Review of a minibinder against the FAD assembly factor SdhE from Granulosicoccus

Target sequence: MNVEAEKLSKLRWRCRRGMRELDQAMRAYLDDHYVAASADEQALFEELQDLQDPDLFKLISGKAKEARYQIILDKMSFTLASRT

Starting binder, 94 residues: SLSLEDMLEKYKDEIDEAERKKIKELYASARKKLDEAFDNNDAKAALDIIRDLVSKAGSSEVIKAIAKEFLEFVSAIFGPEVSEELEELANKLN

Backbone model:
């Protein structure tokens, strides 16, 4: 398995947070946007995966705002809405 | 792939509330340890965690489902390095 496939497998692992809302949002971005994203945006997504679940949930649910993550959070919301 | 919440719902008729609590604690502990093993690229630690889950599964369909899913991630991340050992563990879950 090459280095990019191993990295994607680890990122998929880190999408499993145990909360349905977090799992869905993280997988939506990873599946539809991560590979095509710029290196800077990819690094921001990886920062989001390093957050603790309460902090991540506040950002994904819109209860907290961080301008630097907004491009990723918007893509999560748009992707989830388009799947329904 | 099912969240822990979805797995617990799928098997709700086979587990009581005390068992649900034990399963949630087992999942959290195993996930934390496995996350550290992946961060450290420690295939041996990852295998030990899968062995522990398999040993604790007994006849529990929920714990078997957790072990199978975590085993798949270990296989995907470490590949051939762990494949023989994981195949043996997977057979114990069937």
């Amino acid at each position: 398995m090459n280095v990019e496939a191993e990295k994607l497998s680890k990122l998929r692992w880190r999408c499993r947070r145990g909360m349905r809302e977090l799992d869905q949002a993280m997988r939506a971005y990873l599946d539809d946007h991560y590979v095509a994203a710029s290196a800077d945006e990819q690094a921001l997504f990886e920062e989001l995966q390093d957050l603790q679940d309460p902090d991540l949930f506040k950002l994904i649910s819109g209860k907290a705002k961080e301008a630097r993550y907004q491009i990723i959070l918007d893509k999560m919301s748009f992707t989830l809405a388009s799947r329904t | 792939s099912l969240s822990l919440e979805d797995m617990l719902e799928k098997y709700k008729d086979e587990i009581d509330e005390a068992e649900r609590k034990k399963i949630k604690e087992l999942y959290a502990s195993a996930r934390k340890k496995l996350d550290e093993a992946f961060d450290n690229n420690d295939a041996k630690a990852a295998l030990d965690i899968i062995r522990d889950l398999v040993s604790k599964a007994g006849s529990s369909e929920v714990i078997k489902a957790i072990a199978k899913e975590f085993l798949e991630f270990v296989s995907a991340i470490f590949g051939p390095e762990v494949s023989e050992e994981l195949e043996e563990l997977a057979n114990k879950l069937n």

The site on SdhE comprised a helical stretch bearing Ser9, Lys10, Trp13 and Arg14, a loop from Arg16 to Met19, and further helical positions at Arg20, Asp23 and Arg27. It was rich in positive charge. Every structure and binding outcome here came from a computed prediction, and none was measured.

In the starting complex, binder Arg31, Leu34, Asp35 and Phe38 in helix 2, with Phe70 and Phe73 in helix 4, surrounded target Trp13. Binder Glu69 formed a salt bridge with target Arg16, and binder Ile77 lay against target Ser9 and Lys10. The binder's N-terminal loop made backbone hydrogen bonds to target Arg16 and Arg27. Each design below introduced replacements into the best binder up to that point, called the incumbent.

1. Tyr27→Phe, in helix 2, amounted to an upgrade in predicted binding. The tyrosine had only grazed target Arg16, whereas the phenylalanine settled against Arg17 and Gly18 of the target loop. Nearby, binder Arg31 gained a hydrogen bond to the backbone of target Arg14, and binder Asp35 gained packing against target Trp13. Removing the hydroxyl probably let the ring approach the loop without burying a polar group. This design became the incumbent.

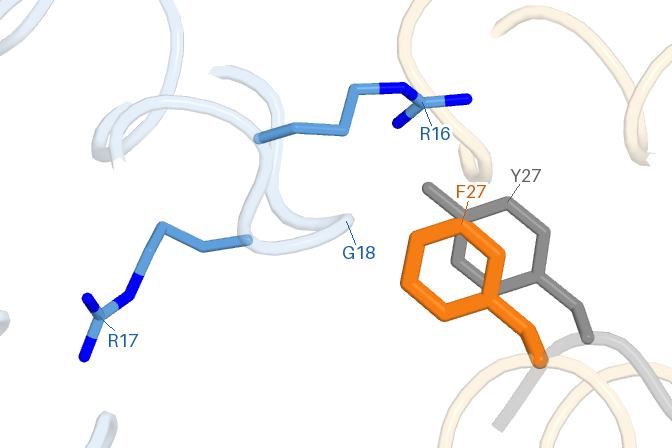
Tyr27→Phe, with the old side chain in gray, the new one in orange, and target Arg16, Arg17 and Gly18 in blue. Here and below, any dashes link polar atoms that lie close in one sampled model; a bond that most other predictions lack is treated as absent in the text.

2. Ser3→Thr, in the N-terminal loop, was unfavorable for predicted binding. The serine had rested against target Arg20; the threonine kept that contact and also reached target Asp23. A close approach of like charges, binder Glu5 and target Glu21, disappeared as well. Neither change looked harmful, so the contacts did not explain the result. Ser3 stayed.

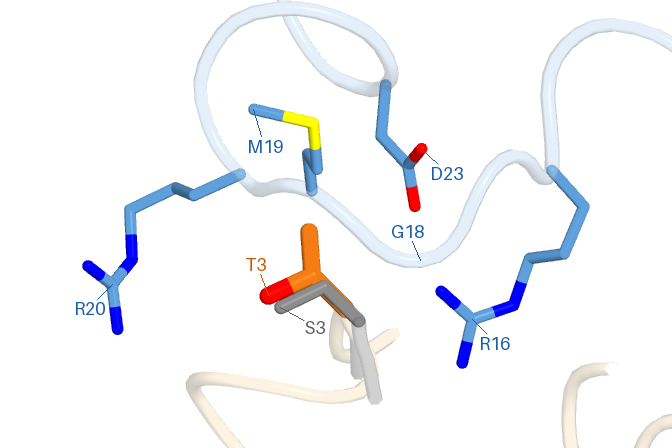
Ser3→Thr beside target Arg16, Gly18, Met19, Arg20 and Asp23.

3. For Ser1→Tyr, the predicted consequence for complex formation was a loss. The binder's first residue had been hydrogen-bonded to target Arg27, and the tyrosine instead lay against target Arg16 and Arg27. Added surface at a chain end, which is often mobile, may have been a poor exchange for a polar bond. The incumbent stood.

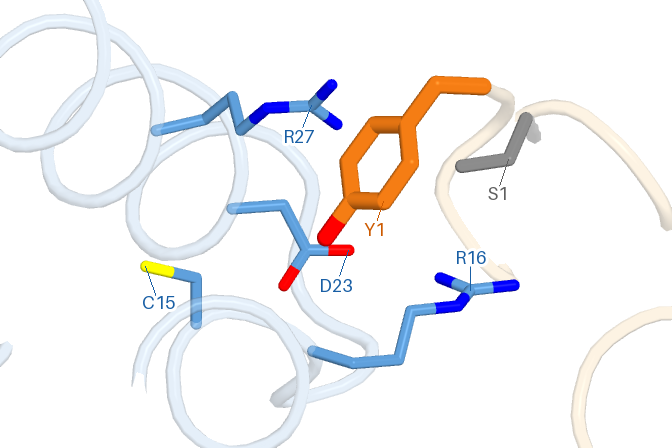
Ser1→Tyr with target Cys15, Arg16, Asp23 and Arg27.

4. After Glu5→Lys in helix 1 and Asp35→Glu in helix 2, the binder showed a large loss in predicted affinity relative to the incumbent. Glu5 had made a backbone-to-backbone hydrogen bond with target Gly18, touched Met19 and hydrogen-bonded to the backbone of Arg20; the lysine merely brushed Gly18. Glu35 kept the hydrogen bond to target Trp13 and the salt bridge with Arg14, but not the packing against Trp13. Binder Ser1 and Leu4 also lost contacts. Placing a positive charge beside an arginine-rich loop seemed the likelier cause, though the pair did not isolate it. Both replacements were dropped.

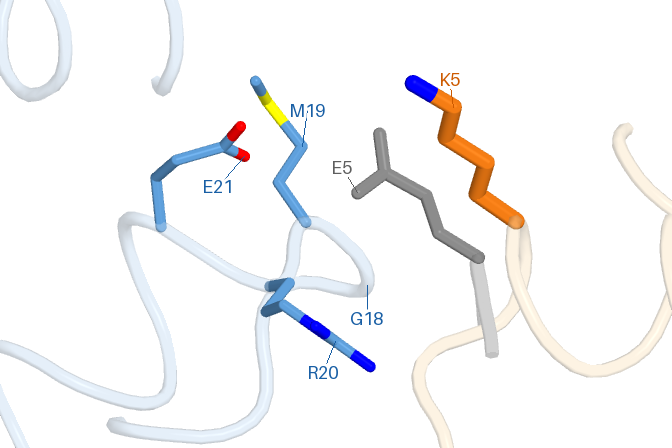
Glu5→Lys with target Gly18, Met19, Arg20 and Glu21.

5. Ile77→Val, in helix 4, counted as a downgrade in modelled binding. Like the isoleucine, the valine lay against target Ser9 and Lys10, while elsewhere binder Ser1 lost its hydrogen bond to target Arg27. A side chain shorter by one carbon may have filled the space less well, but the unchanged local contacts left that uncertain. Ile77 was retained.

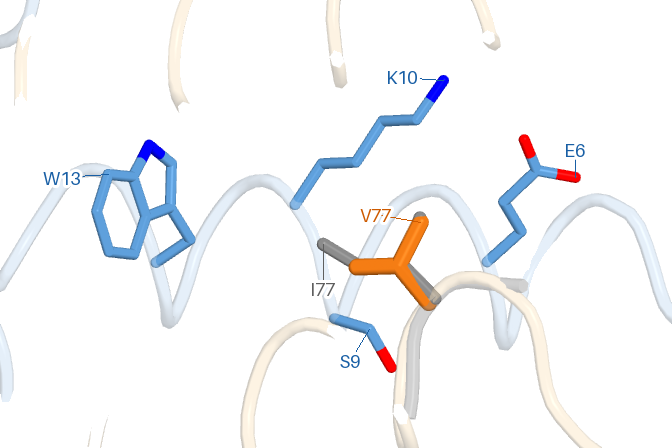
Ile77→Val near target Glu6, Ser9, Lys10 and Trp13.

6. Phe73→Asp, in helix 4, was favorable for predicted binding. The phenylalanine had leaned on target Arg12 and Trp13. The aspartate gave up Arg12, stayed against Trp13 and formed a salt bridge with target Arg16. Binder Phe70 also took over from Glu69 in packing against that arginine. A carboxylate apparently suited this basic patch better than another aromatic ring. The design became the incumbent, carrying Phe27 and Asp73.

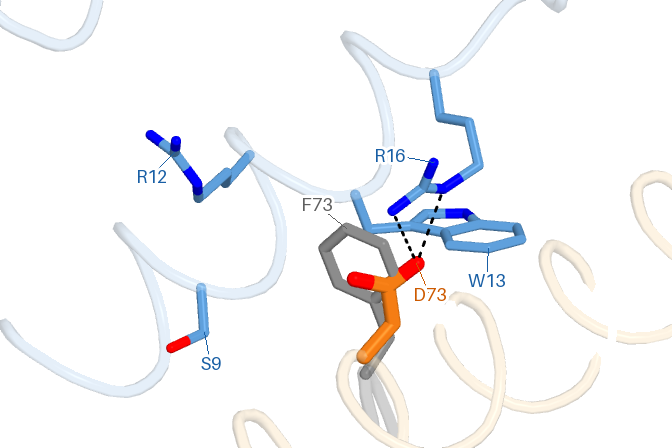
Phe73→Asp with target Ser9, Arg12, Trp13 and Arg16.

7. Asp6→Gln, in helix 1, made essentially no difference to predicted complex formation. A salt bridge with target Arg20 gave way to simple packing against the same residue. Binder Leu2 lost its backbone hydrogen bond to target Arg16, and binder Glu5 its contact with target Met19. The salt bridge therefore seemed dispensable, as ion pairs exposed to water often are. The incumbent kept Asp6.

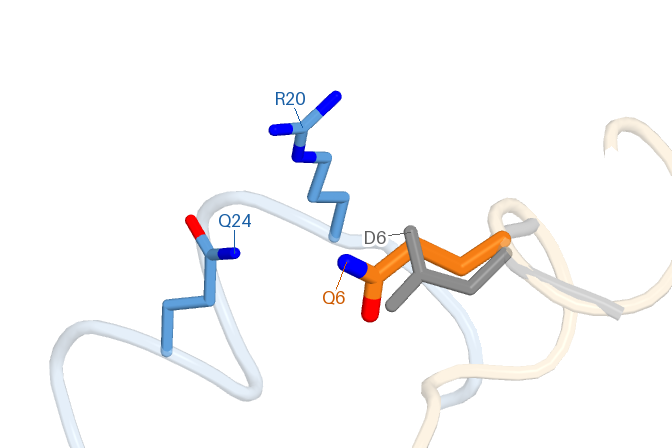
Asp6→Gln beside target Arg20 and Gln24.

8. After Leu4→Phe, in helix 1, the binder was about level with the incumbent in predicted affinity. Either side chain rested on target Gly18, and the larger ring found no further partner. Binder Glu5 came close to the like-charged target Glu21, and binder Phe27 lost contact with target Arg17, at no evident net cost. The replacement was not carried forward.

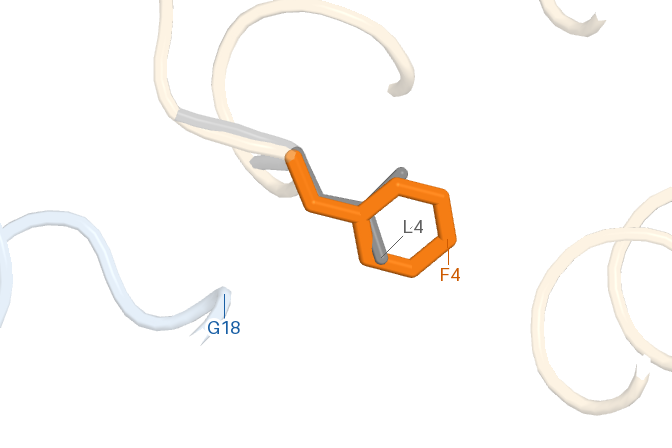
Leu4→Phe next to target Gly18.

9. Ile77→Tyr, in helix 4, was a large downgrade in predicted binding. The tyrosine kept the contacts with target Ser9 and Lys10 and extended to Glu6. However, target Lys10 lost its hydrogen bonds to binder Asn41 and the backbone of binder Phe38, pairing with binder Asp39 instead. The bulky ring may have displaced the lysine from a better arrangement. Together with the valine result, this suggested a narrow preference for size and shape, and Ile77 remained.

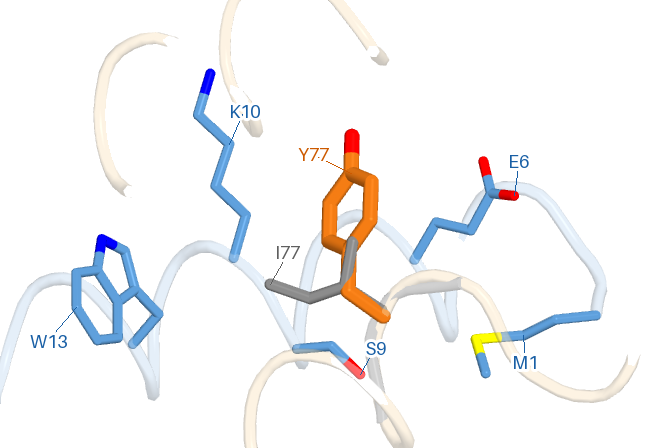
Ile77→Tyr among target Met1, Glu6, Ser9, Lys10 and Trp13.

10. Asp35→Thr in helix 2, together with Ile50→Met in helix 3, was favorable for computed binding. In the incumbent, Asp35 had both hydrogen-bonded to target Trp13 and pressed against it; the threonine kept only the hydrogen bond. Neither residue at binder position 50 touched the target consistently. The contacts did not account for the gain, and neither replacement could be credited alone. Both joined Phe27 and Asp73 in the new incumbent.

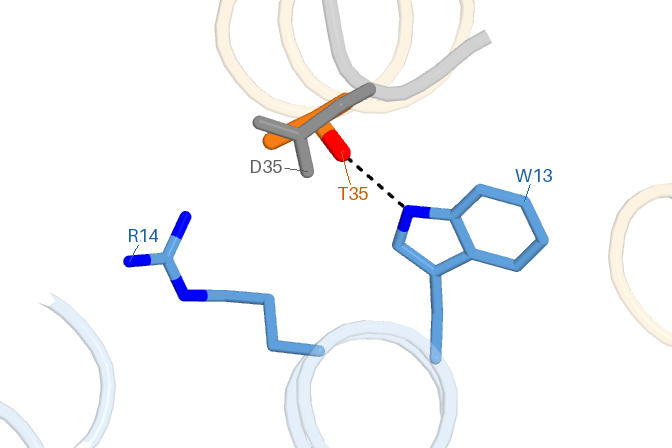
Asp35→Thr with target Trp13 and Arg14.

11. Ala46→Ser, in helix 3, had no appreciable consequence for predicted complex formation. Neither the alanine nor the serine made a lasting contact with the target, so the added hydroxyl presumably had little bearing on the interface. The incumbent was unchanged.

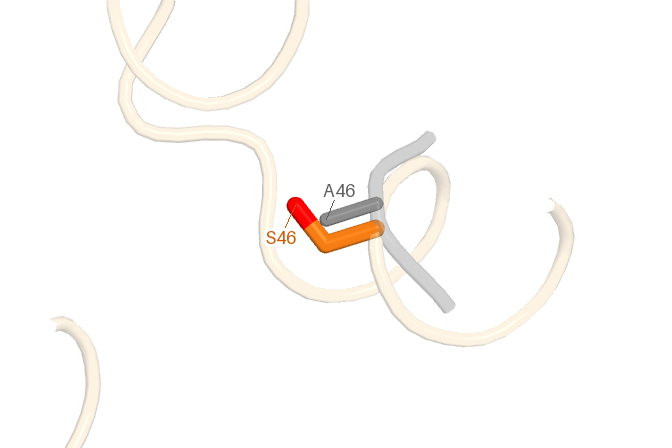
Ala46→Ser, with no target residue near enough to be drawn.

12. After Glu69→Gln, in helix 4, the binder roughly matched the incumbent in predicted affinity. The glutamate's salt bridge with target Arg16 became a hydrogen bond and a packing contact. An amide of similar size could still engage the arginine, and binder Asp73 may already have supplied enough negative charge there. Glu69 stayed.

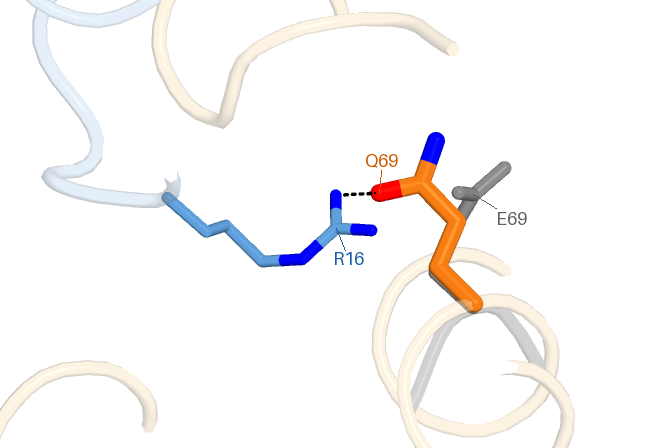
Glu69→Gln beside target Arg16.

13. Asp6→Tyr in helix 1, combined with Phe78→Ile in helix 4, amounted to a downgrade in modelled binding. Asp6 had lain against target Arg20 and formed a salt bridge with it, while the tyrosine scarcely reached it. Binder position 78 had no consistent target contact before or after. Binder Ile77 gained contact with target Trp13, but binder Phe27 came away from target Arg16, Arg17 and Gly18. Since glutamine at position 6 had shed the salt bridge without penalty, the lost packing was the more plausible cause, although either replacement could have been responsible. Neither was kept.

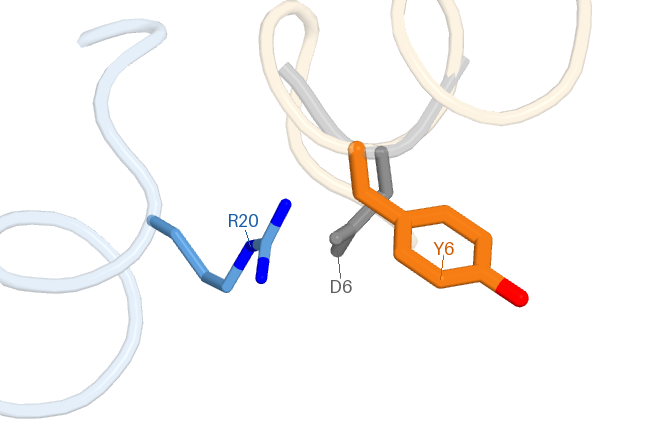
Asp6→Tyr near target Arg20.

14. Glu36→Gln in helix 2, paired with Glu69→Gln in helix 4, was neutral for predicted binding. Binder position 36 had no stable partner on the target in either form. Gln69 again exchanged the salt bridge with target Arg16 for a hydrogen bond and packing. As in design 12, removing negative charge cost little, even against a basic site. The incumbent held.

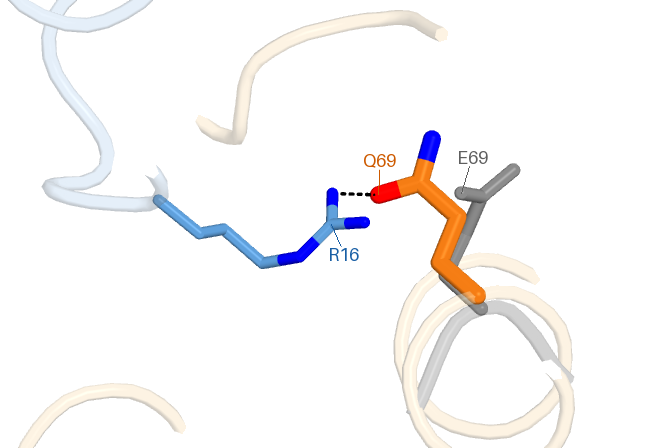
Glu69→Gln shown with target Arg16.

15. For Thr35→Leu in helix 2 with Ala76→Leu in helix 4, the predicted effect on complex formation was a large loss. Leu35 touched target Arg14, but its hydrocarbon side chain could not reproduce the threonine's hydrogen bond to target Trp13. Ala76 had made a backbone hydrogen bond to target Ser9, which Leu76 only skimmed. Trading small, hydrogen-bonded residues for hydrophobic bulk probably did the damage, though each position's share was unknown. Both replacements were discarded.

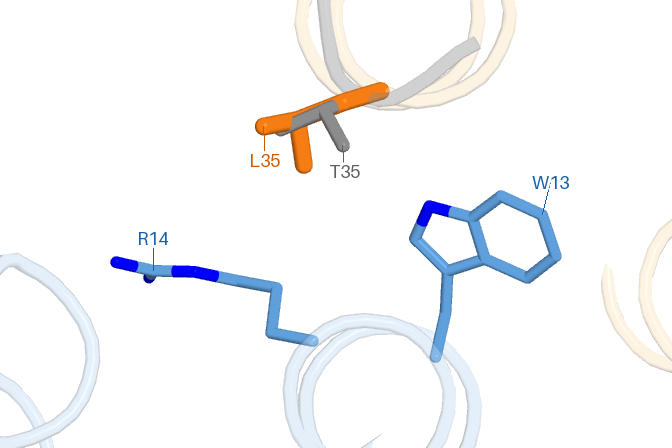
Thr35→Leu with target Trp13 and Arg14.

16. After Asp73→Phe, which restored the starting residue in helix 4, the binder showed a loss in predicted affinity relative to the incumbent. The ring regained target Arg12 and kept Trp13, but the salt bridge with Arg16 vanished. Binder Ser3 and Arg31 picked up packing contacts, whereas binder Phe70 left target Arg16, and binder Glu5 and Ala76 lost backbone hydrogen bonds to target Gly18 and Ser9, respectively. This reversal supported the reading of design 6 in a different background. Asp73 was retained.

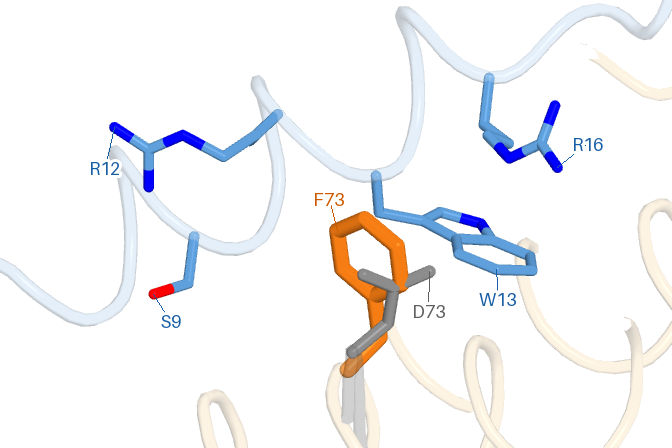
Asp73→Phe with target Ser9, Arg12, Trp13 and Arg16.

17. Glu69→Tyr, in helix 4, counted as a neutral replacement for predicted binding. The salt bridge with target Arg16 dwindled to a glancing contact, while binder Ser1 gained a hydrogen bond to that arginine and binder Ser3 came against target Arg20. Those additions may have compensated, but the glutamine results also suggested that position 69 contributed little once Asp73 was present. The incumbent stood.

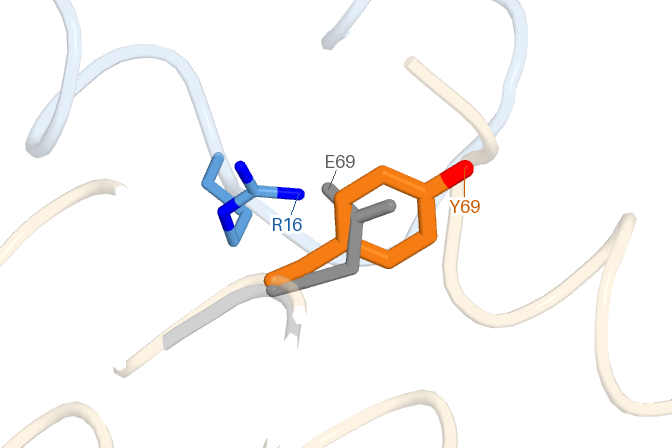
Glu69→Tyr beside target Arg16.

18. Phe27→Thr, in helix 2, was unfavorable for predicted binding. The phenylalanine had covered target Arg16, Arg17 and Gly18, whereas the threonine made no sustained contact with the target. Binder Glu5 also lost its packing against target Met19. The small, polar side chain was probably too short to reach the loop, and Phe27 stayed.

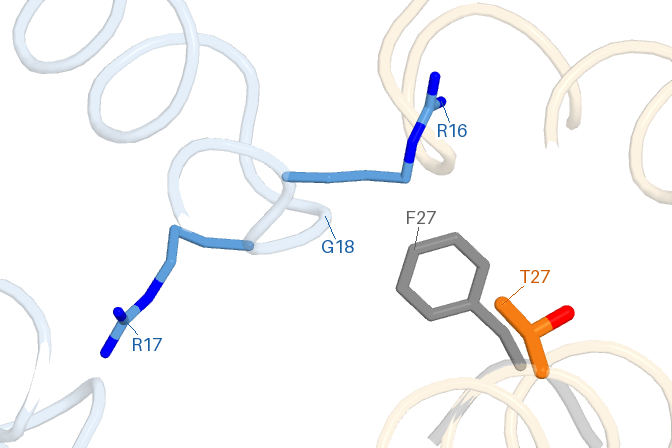
Phe27→Thr with target Arg16, Arg17 and Gly18.

The best binder overall was design 10, which carried Tyr27→Phe, Asp35→Thr, Ile50→Met and Phe73→Asp. Its predicted binding was far better than that of the starting binder, and its interface was modelled with confidence.

Final sequence: SLSLEDMLEKYKDEIDEAERKKIKELFASARKKLTEAFDNNDAKAALDIMRDLVSKAGSSEVIKAIAKEFLEDVSAIFGPEVSEELEELANKLN

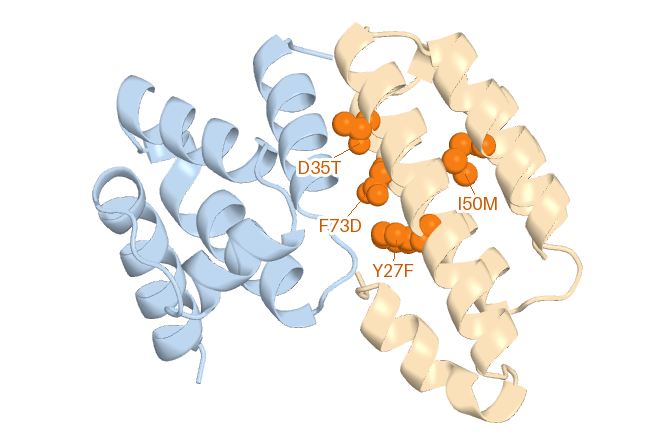
The whole final complex, with the target in pale blue, the binder in pale orange, and side chains that differ from the start as orange spheres.

The predictions favored a binder that enclosed target Trp13 and followed the adjoining loop closely. Binder Arg31, Leu34, Phe38 and Phe70 formed much of that enclosure, although none was varied. The clearest preferences were phenylalanine at binder position 27, a ring without a hydroxyl lying over target Arg16 to Gly18, and aspartate at 73, an acid facing target Arg16. Isoleucine at 77 suited target Ser9 and Lys10 better than the smaller valine or the larger tyrosine, and serine was preferred to the alternatives tried at 1 and 3. Paired replacements gave less certain support for glutamate at 5, a small hydrogen-bonding residue such as threonine at 35, and alanine at 76. Binder positions 4, 36, 46 and 69 tolerated the replacements tried, and position 6 accepted glutamine.

The predictions argued against removing the ring at position 27, putting one at 73 or enlarging 77. More tentatively, they disfavored positive charge at 5, hydrophobic bulk at 35 and 76, and tyrosine at 6 combined with isoleucine at 78. They favored preserving the hydrogen bonds to target Ser9, Lys10, Trp13 and the loop backbone over adding larger side chains.